A nanobody against an SMI1/KNR4 family protein from Bacteroidales

A phenylalanine stands in a loop of the target, an oily ring with glutamates and an aspartate close by in the sequence. It belongs to an acidic, tyrosine-rich site on an SMI1/KNR4 family protein from Bacteroidales, and the binder facing it is a nanobody of 113 residues.

Target sequence: MEQSIPNLFEIVYSNVGGTKYNVEEQKYMDFIPGFLLIHIDEWISHYRKLAQITNNIYFPILCNYSSDYIAMNGLTGEICEIFHDEESIGVLFKDSNHFFKTLVANYKNNVYFLDDDGYLDYDEDKEYEVASQLNPDVAYWKI

Starting nanobody: DVQLQASGGGSVQAGGSLRLSCVASQNVYKFRYPGWYRQVPGSQRERVALIRRRIITYAGSVEGRFTISRDNAKNSIYLQMNNLKPEDSAVYYCRALRRYYYWGQGTQVTVSS

In silico complex, binder last:
């Protein structure tokens, strides 16, 4: 397998174990707005489900409760947004390094914030501004 | 939990217009991926319109006739349906996403020729 996949998983899971489904404070479970970090114990199940949805090799990273994913394309290393009920797949980041840098920048620039109910929310205009600056070659952020 | 209340359905002649509304019961400034779906009895629910960040997607059969919009201050999404056709007759469901997909109870649209 390509070396970028092991490095991403090592960085993420060496710092956190992921989010388990039955945490006490469910409103604080999101890793980014609308998506949970897949727990390492559940990863194989999500990998298999994602393979069925896409008929391709994707390495899942984040999910929601409805089988939508942020995942790495196993062939290209691109980080993609995959909705179970959409045929088109959105490329969000060229690789895991750009994904991680953009994630950190979004937190530092308050693109992500807690809403009045304690859920992680985001400022879409700031998200596009930050992401397009850090990912100038990714068409998704130029709209 | 989050409750979505759909309204605005009814009976209309072909060529007419309707405007559907869906109001959320909580402070759900969080209609992140709001959408409208419709279902004819015996068929699966199909997507009509979806807002995904800056991308709006319509089913091909309604493109140019239907418009989805969102008013976050009112915790509401809307579907403006123009030039209605009999094949648009269905129960229309609104949907929102936070961690789960939440569905409204549906509102019936009936278009007669």
């Amino acid at each position: 397998m390509e070396q970028s996949i092991p490095n991403l998983f090592e960085i993420v899971y060496s710092n956190v174990g992921g989010t388990k489904y039955n945490v006490e404070e469910q409103k604080y479970m999101d890793f980014i707005p609308g998506f949970l970090l897949i727990h390492i114990d559940e990863w194989i199940s999500h990998y298999r489900k994602l393979a069925q949805i896409t008929n391709n090799i994707y390495f899942p990273i984040l999910c929601n409760y409805s089988s939508d994913y942020i995942a790495m394309n196993g062939l290209t290393g691109e980080i993609c947004e995959i909705f179970h009920d959409e045929e088109s797949i959105g490329v969000l980041f060229k690789d895991s390094n750009h994904f991680f840098k953009t994630l950190v920048a979004n937190y530092k620039n308050n693109v992500y914030f807690l809403d009045d109910d304690g859920y992680l929310d985001y400022d879409e205009d700031k998200e596009y501004e930050v992401a397009s600056q850090l990912n100038p070659d990714v068409a998704y952020w130029k709209i | 939990d989050v409750q979505l209340q759909a309204s605005g359905g009814g009976s209309v002649q072909a060529g007419g217009s309707l405007r559907l509304s869906c109001v959320a019961s909580q402070n759900v400034y969080k209609f992140r991926y709001p959408g409208w779906y419709r279902q004819v009895p015996g068929s699966q629910r199909e997507r009509v319109a979806l807002i995904r960040r800056r991308i709006i997607t319509y089913a091909g059969s309604v493109e140019g006739r239907f418009t989805i919009s969102r008013d976050n201050a009112k915790n509401s999404i809307y579907l403006q349906m123009n030039n209605l056709k009999p094949e648009d007759s269905a129960v229309y469901y609104c949907r929102a996403l936070r961690r789960y997909y939440y569905w409204g109870q549906g509102t019936q649209v009936t278009v007669s020729s």

All the structures and binding outcomes described here come from computation, and none has been measured. Residues are numbered sequentially along each chain, not by an antibody scheme.

The phenylalanine is target F83, and at the start binder Y33 in CDR1 and R52 in CDR2 rest against it. CDR2 also reaches the target helix bearing E124, D125, E127 and Y128, while CDR3 lies by target D30, Y65 and D68. Each trial makes substitutions in the template, the best nanobody so far.

The first trial is R54P in CDR2. The arginine forms a salt bridge with target D125, lies against Y128, and hydrogen-bonds to E124 and the backbone of I143. Computed binding goes up, and the variant becomes the template. Proline gives up the polar contacts and nestles among target Y128, Y140, W141 and I143, while binder F31 gains a backbone hydrogen bond to target Y122. A compact ring may suit this nonpolar patch, though the shift in CDR1 could also contribute.

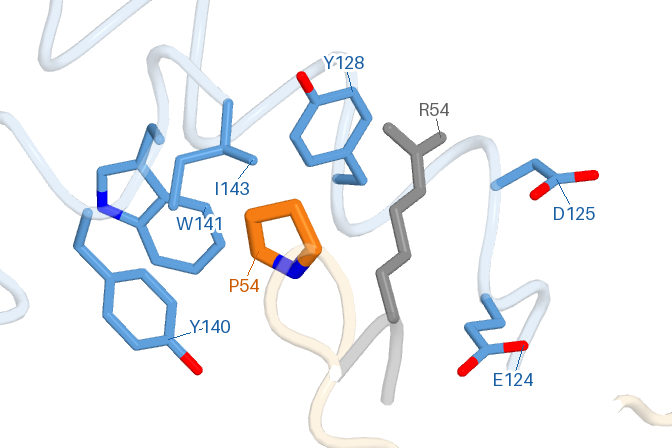
R54P beside target D125, Y128, Y140 and I143, with the old side chain gray, the new one orange and target residues blue. Each close-up shows one of several predicted models, with close polar atoms joined by dashes; the description keeps to bonds found in a majority of the models.

Trial 2 combines R52F in CDR2 with R99K in CDR3. R52 touches target F83 and pairs with E86. R99 pairs with target D30 and lies along Y65, to which it is hydrogen-bonded backbone to backbone. Predicted affinity decreases sharply, and the template stays. The complex cannot be modelled reliably, so there are no new contacts to read. Removing a positive charge beside the acidic loop is a plausible cause, but the substitutions are not separated.

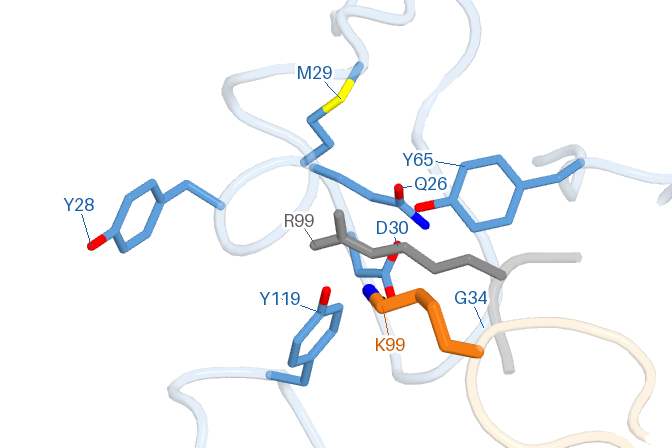
R99K with target Q26, D30, G34 and Y65.

Trial 3 makes R99L and Y101R, both in CDR3. R99 still engages target D30 and Y65, and Y101 lies against S66, D68 and H84 with a hydrogen bond to D68. The modelled interaction gets much weaker, again without a dependable structure, and both are dropped. Leucine cannot pair with D30, and arginine may be a poor stand-in for a flat ring even next to an aspartate.

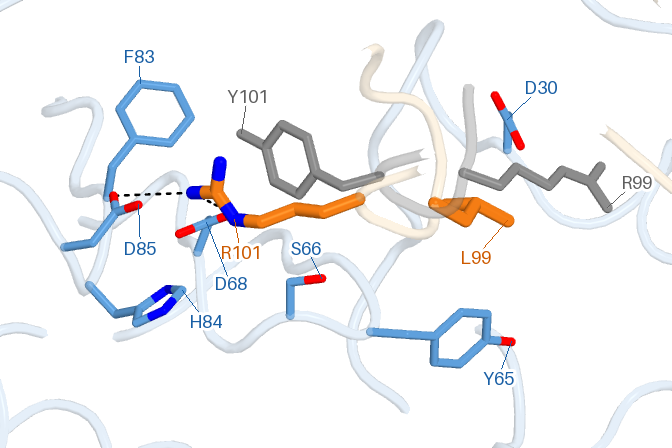
R99L and Y101R with target D30, Y65, S66, D68 and H84.

In trial 4 the substitutions are R32Y in CDR1 and I55G in CDR2. R32 hydrogen-bonds to the backbone of target P33, touches Y122 and pairs with E127, while I55 leans on target Y140. Computed binding goes down, so neither is kept. The tyrosine lies against target P33, G34 and Y122 and bonds to the backbone of L120, but glycine only grazes I143. Binder R53 also loses its salt bridge to target D125. The cost may lie in the lost charge pairs, the lost nonpolar contact or a looser CDR2.

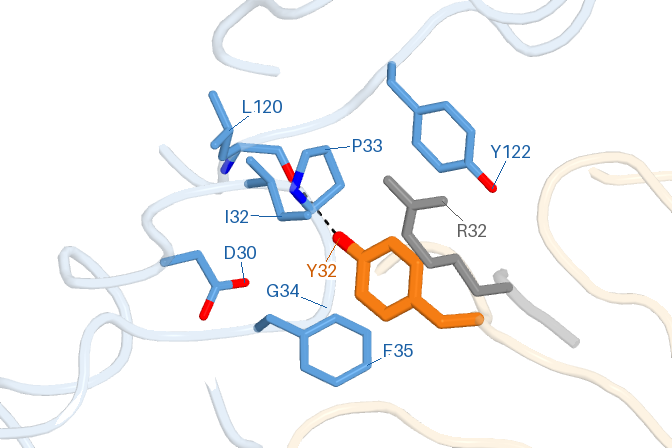
R32Y with target P33, G34, L120 and Y122.

Trial 5 brings together F31M and Y33L in CDR1 and R99Y in CDR3. The backbone of F31 bonds to target Y122, Y33 touches target F35 and F83, and R99 contacts target D30 and Y65. Predicted affinity increases, and all three enter the template. M31 makes little contact, and L33 stays on F83. Y99 covers target D30, G34 and Y65, replacing the salt bridge to D30 with a hydrogen bond and keeping the backbone link. Binder R52 meanwhile moves from target E86 to E81 and S88. That rearrangement may help, but no single substitution can be credited.

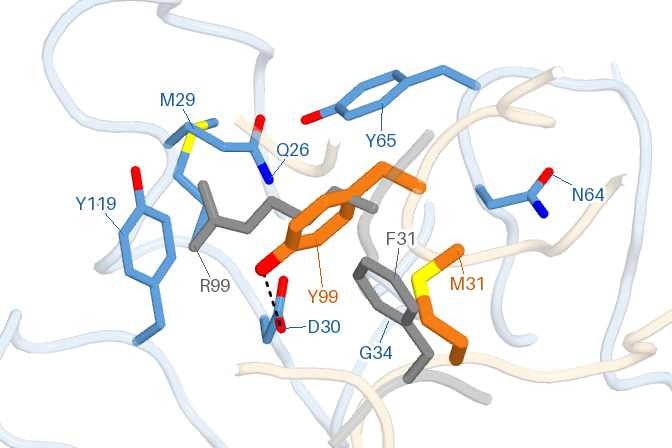
R99Y and F31M, with target residues including D30, G34 and Y65.

Trial 6 introduces Y29N and R32N in CDR1 and R53I in CDR2. Y29 lightly brushes target F113, D121 and Y122. R32 touches target F35 and Y122 and bonds to the backbone of P33, and R53 lies on target Y128 and pairs with E124 and D125. Computed binding falls steeply, no trustworthy complex emerges, and the template is unchanged. Taking two arginines away from so acidic a surface is a likely reason.

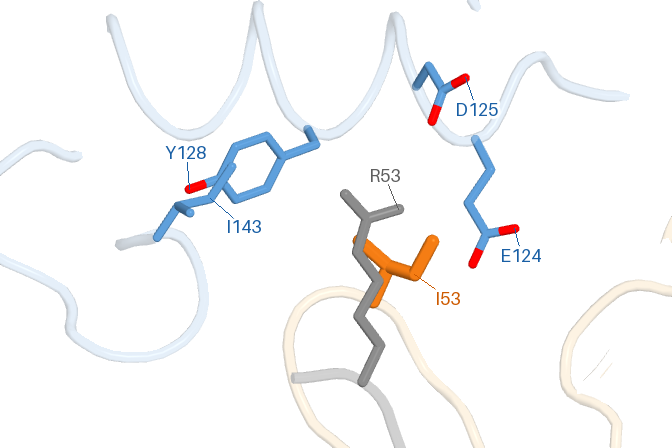
R53I with target E124, D125, Y128 and I143.

Trial 7 is the reversal P54R, at a point where the proline rests only on target I143. The modelled interaction gets stronger, and the arginine is carried forward. It regains the salt bridge with target D125, the contact with Y128 and the hydrogen bond to the I143 backbone. Its neighbor R53 now pairs with target E81 and E127. Since the opposite substitution helped in trial 1, the preference seems to depend on context: proline had since lost most of its nonpolar contacts, leaving little to give up.

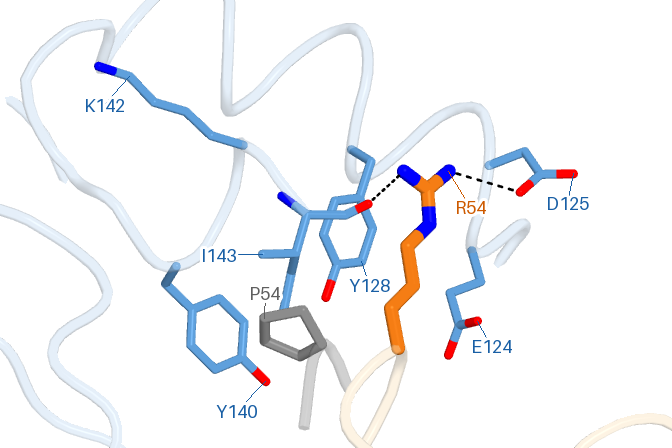
P54R with target D125, Y128, Y140 and I143.

Trial 8 alters CDR2 with R53T and I55L. R53 pairs with target E81 and E127, touches E124, Y128, Y140 and W141, and hydrogen-bonds to Y140, while I55 sits against target I143. Predicted affinity decreases, and the pair is set aside. Threonine bonds to Y128 and still meets Y140, but it is short and uncharged, and the salt bridges vanish. Leucine hardly reaches I143, so both changes may contribute.

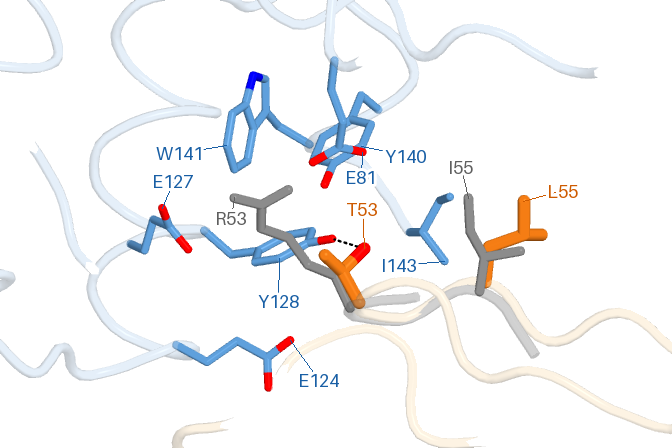
R53T and I55L with target E81, E127, Y128, Y140 and I143.

Trial 9 tests L97M alone, at a CDR3 leucine that presses on target F83. Computed binding goes down, and leucine stays. Methionine only skims target N64, D68 and F83, and binder Y101 no longer lies against D68. The branched side chain probably fits the phenyl ring better than a slimmer, more flexible one.

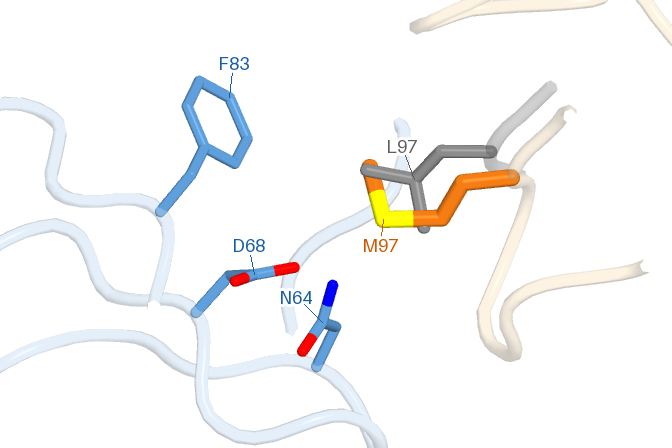
L97M with target N64, D68 and F83.

Trial 10 is Y99K. The tyrosine spreads across target Q26, D30, G34, Y65 and Y119, with hydrogen bonds to D30 and the Y65 backbone. Predicted affinity stays about level, and the template keeps tyrosine. Lysine touches only Y65, and the contacts do not explain why so large a loss matters so little. This tolerance points toward R52F as the trouble in trial 2, although the template differed then.

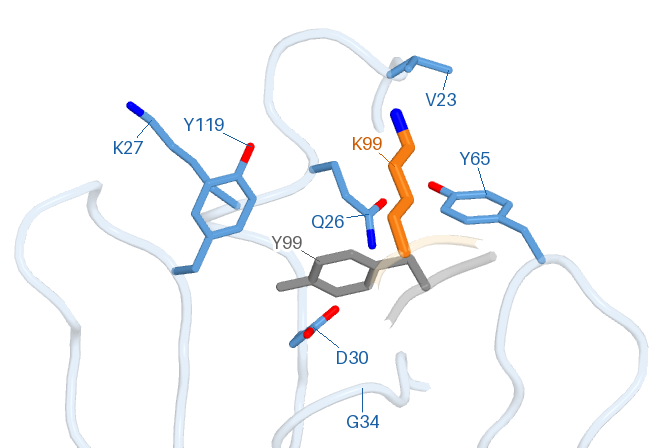
Y99K with target Q26, D30, G34, Y65 and Y119.

Trial 11 replaces the same tyrosine, with the same contacts, through Y99H. The modelled interaction is essentially unchanged, and so the template stands. Histidine keeps the hydrogen bonds to target D30 and Y65, still lies on G34, and adds a backbone bond to S66. A smaller polar ring can apparently do much the same job.

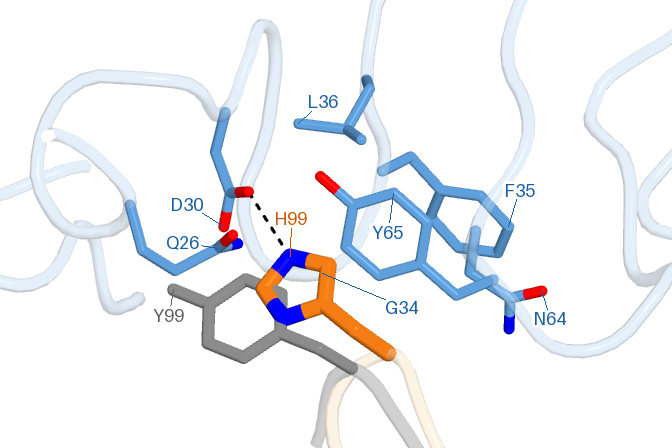
Y99H with target D30, G34 and Y65.

Trial 12 pairs K30E with R32Y in CDR1. K30 lies against target D121 and bonds to the backbone of Y122. R32 touches target F35 and Y122, bonds to the P33 backbone and pairs with E81. Computed binding drops a long way, and the variant is discarded. The tyrosine settles against F35, F83 and Y122 and hydrogen-bonds to E81, but the glutamate ends up near target E124. Repulsion between like charges is a likely cost, on top of the loss of two positive side chains.

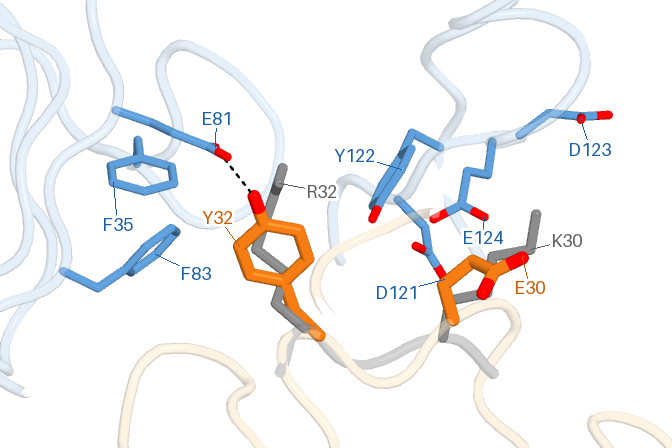
R32Y and K30E with target F35, E81, F83, Y122 and E124.

Trial 13 makes R32W in CDR1 with Y100H and Y101N in CDR3. R32 has the contacts just described, Y100 touches target V23 and Y65, and Y101 lies on target S66, D68 and H84, bonding to D68. The modelled interaction gets far weaker, and none is retained. The nanobody shifts on the target: tryptophan finds no lasting partner, histidine just brushes Y21 and Q26, and asparagine scarcely meets S66. Binder R52 and R53 also lose bonds to target E81. The CDR3 tyrosines may help fix the orientation, though the bulky tryptophan could equally disturb it.

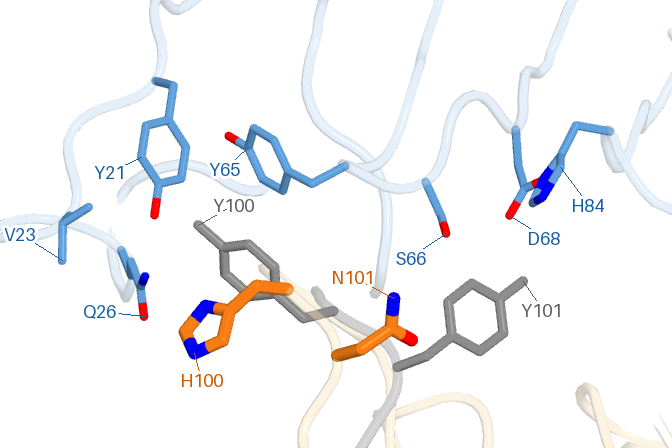
Y101N and Y100H with target Y21, Q26, Y65, S66 and D68.

Trial 14 couples R32Y with R95K in CDR3. R32 again contacts target P33, F35, E81 and Y122, and R95 forms a salt bridge with target D85. Predicted affinity increases, making this the new template. Y32 keeps the bond to the P33 backbone and lies against F35 and F83, while K95 has no persistent target contact. Binder K30 gains a salt bridge with target D121, and M31 comes to rest on the same aspartate. Aromatic contact plausibly outweighs the lost charge pairs, though R32Y is never tested alone. Its presence here suggests that I55G and K30E hurt in trials 4 and 12.

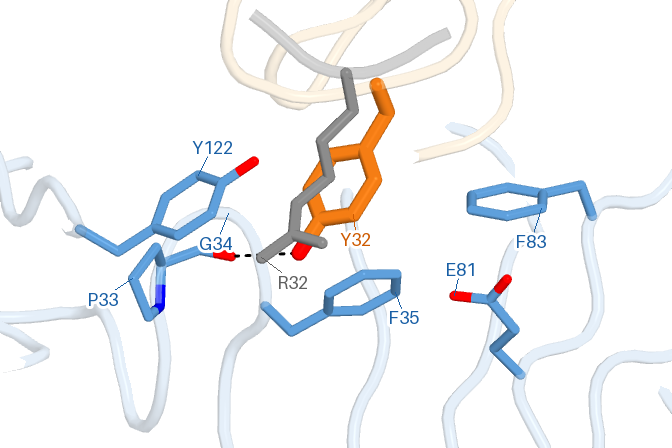
R32Y with target P33, F35, E81 and F83.

Trial 15 consists of M31F in CDR1 with R52I and R53G in CDR2. M31 touches target D121. R52 lies on target F83, pairs with E81 and hydrogen-bonds to S88, and R53 pairs with target E127 amid Y122, Y128 and Y140. Computed binding goes down heavily, and the template is left as it was. Phenylalanine broadens the contact to target P33 and Y122, but isoleucine and glycine make only glancing contacts. Losing both arginines probably outweighs anything gained in CDR1.

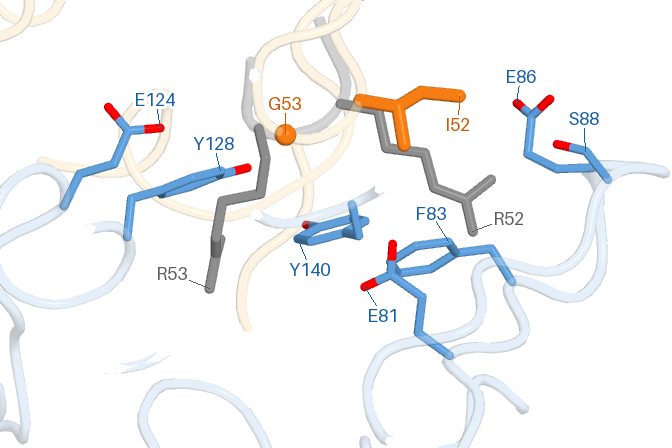
R52I and R53G with target E81, F83, S88, Y128 and Y140.

The best design is the template from trial 14, which differs from the start by F31M, R32Y, Y33L, R95K and R99Y. Its predicted binding is far stronger than that of the starting nanobody, and its interface is modelled with confidence.

Final nanobody: DVQLQASGGGSVQAGGSLRLSCVASQNVYKMYLPGWYRQVPGSQRERVALIRRRIITYAGSVEGRFTISRDNAKNSIYLQMNNLKPEDSAVYYCKALRYYYYWGQGTQVTVSS

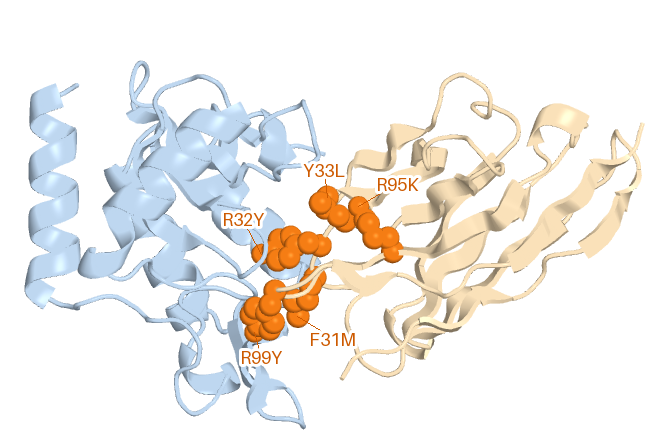
The whole final complex, with the target pale blue, the binder pale orange and side chains that differ from the start as orange spheres.

Against this target, the predictions favor a nonpolar cluster around target F83, with positive charge facing the nearby acids. Binder Y32, L33 and L97 supply the cluster, and leucine is preferred to methionine at 97. Arginines at binder 52 and 53 pair with target E81 and E127 while lying along aromatic rings, and every variant that replaces either has weaker computed binding, though always alongside other substitutions. Binder K30 suits target D121, and I55 offers a branched side chain to target I143. Position 54 takes arginine in the final context, where it reaches target D125.

In CDR3, the predictions favor keeping binder Y100 on target Y65 and Y101 on target S66, D68 and H84, whereas position 99 accepts tyrosine, histidine or lysine about equally. They disfavor an acidic residue at binder 30, short or uncharged side chains at 52 and 53, and glycine at 55. They also caution against assuming that every salt bridge to an acidic target is worth keeping, since the best design has fewer arginines than the start.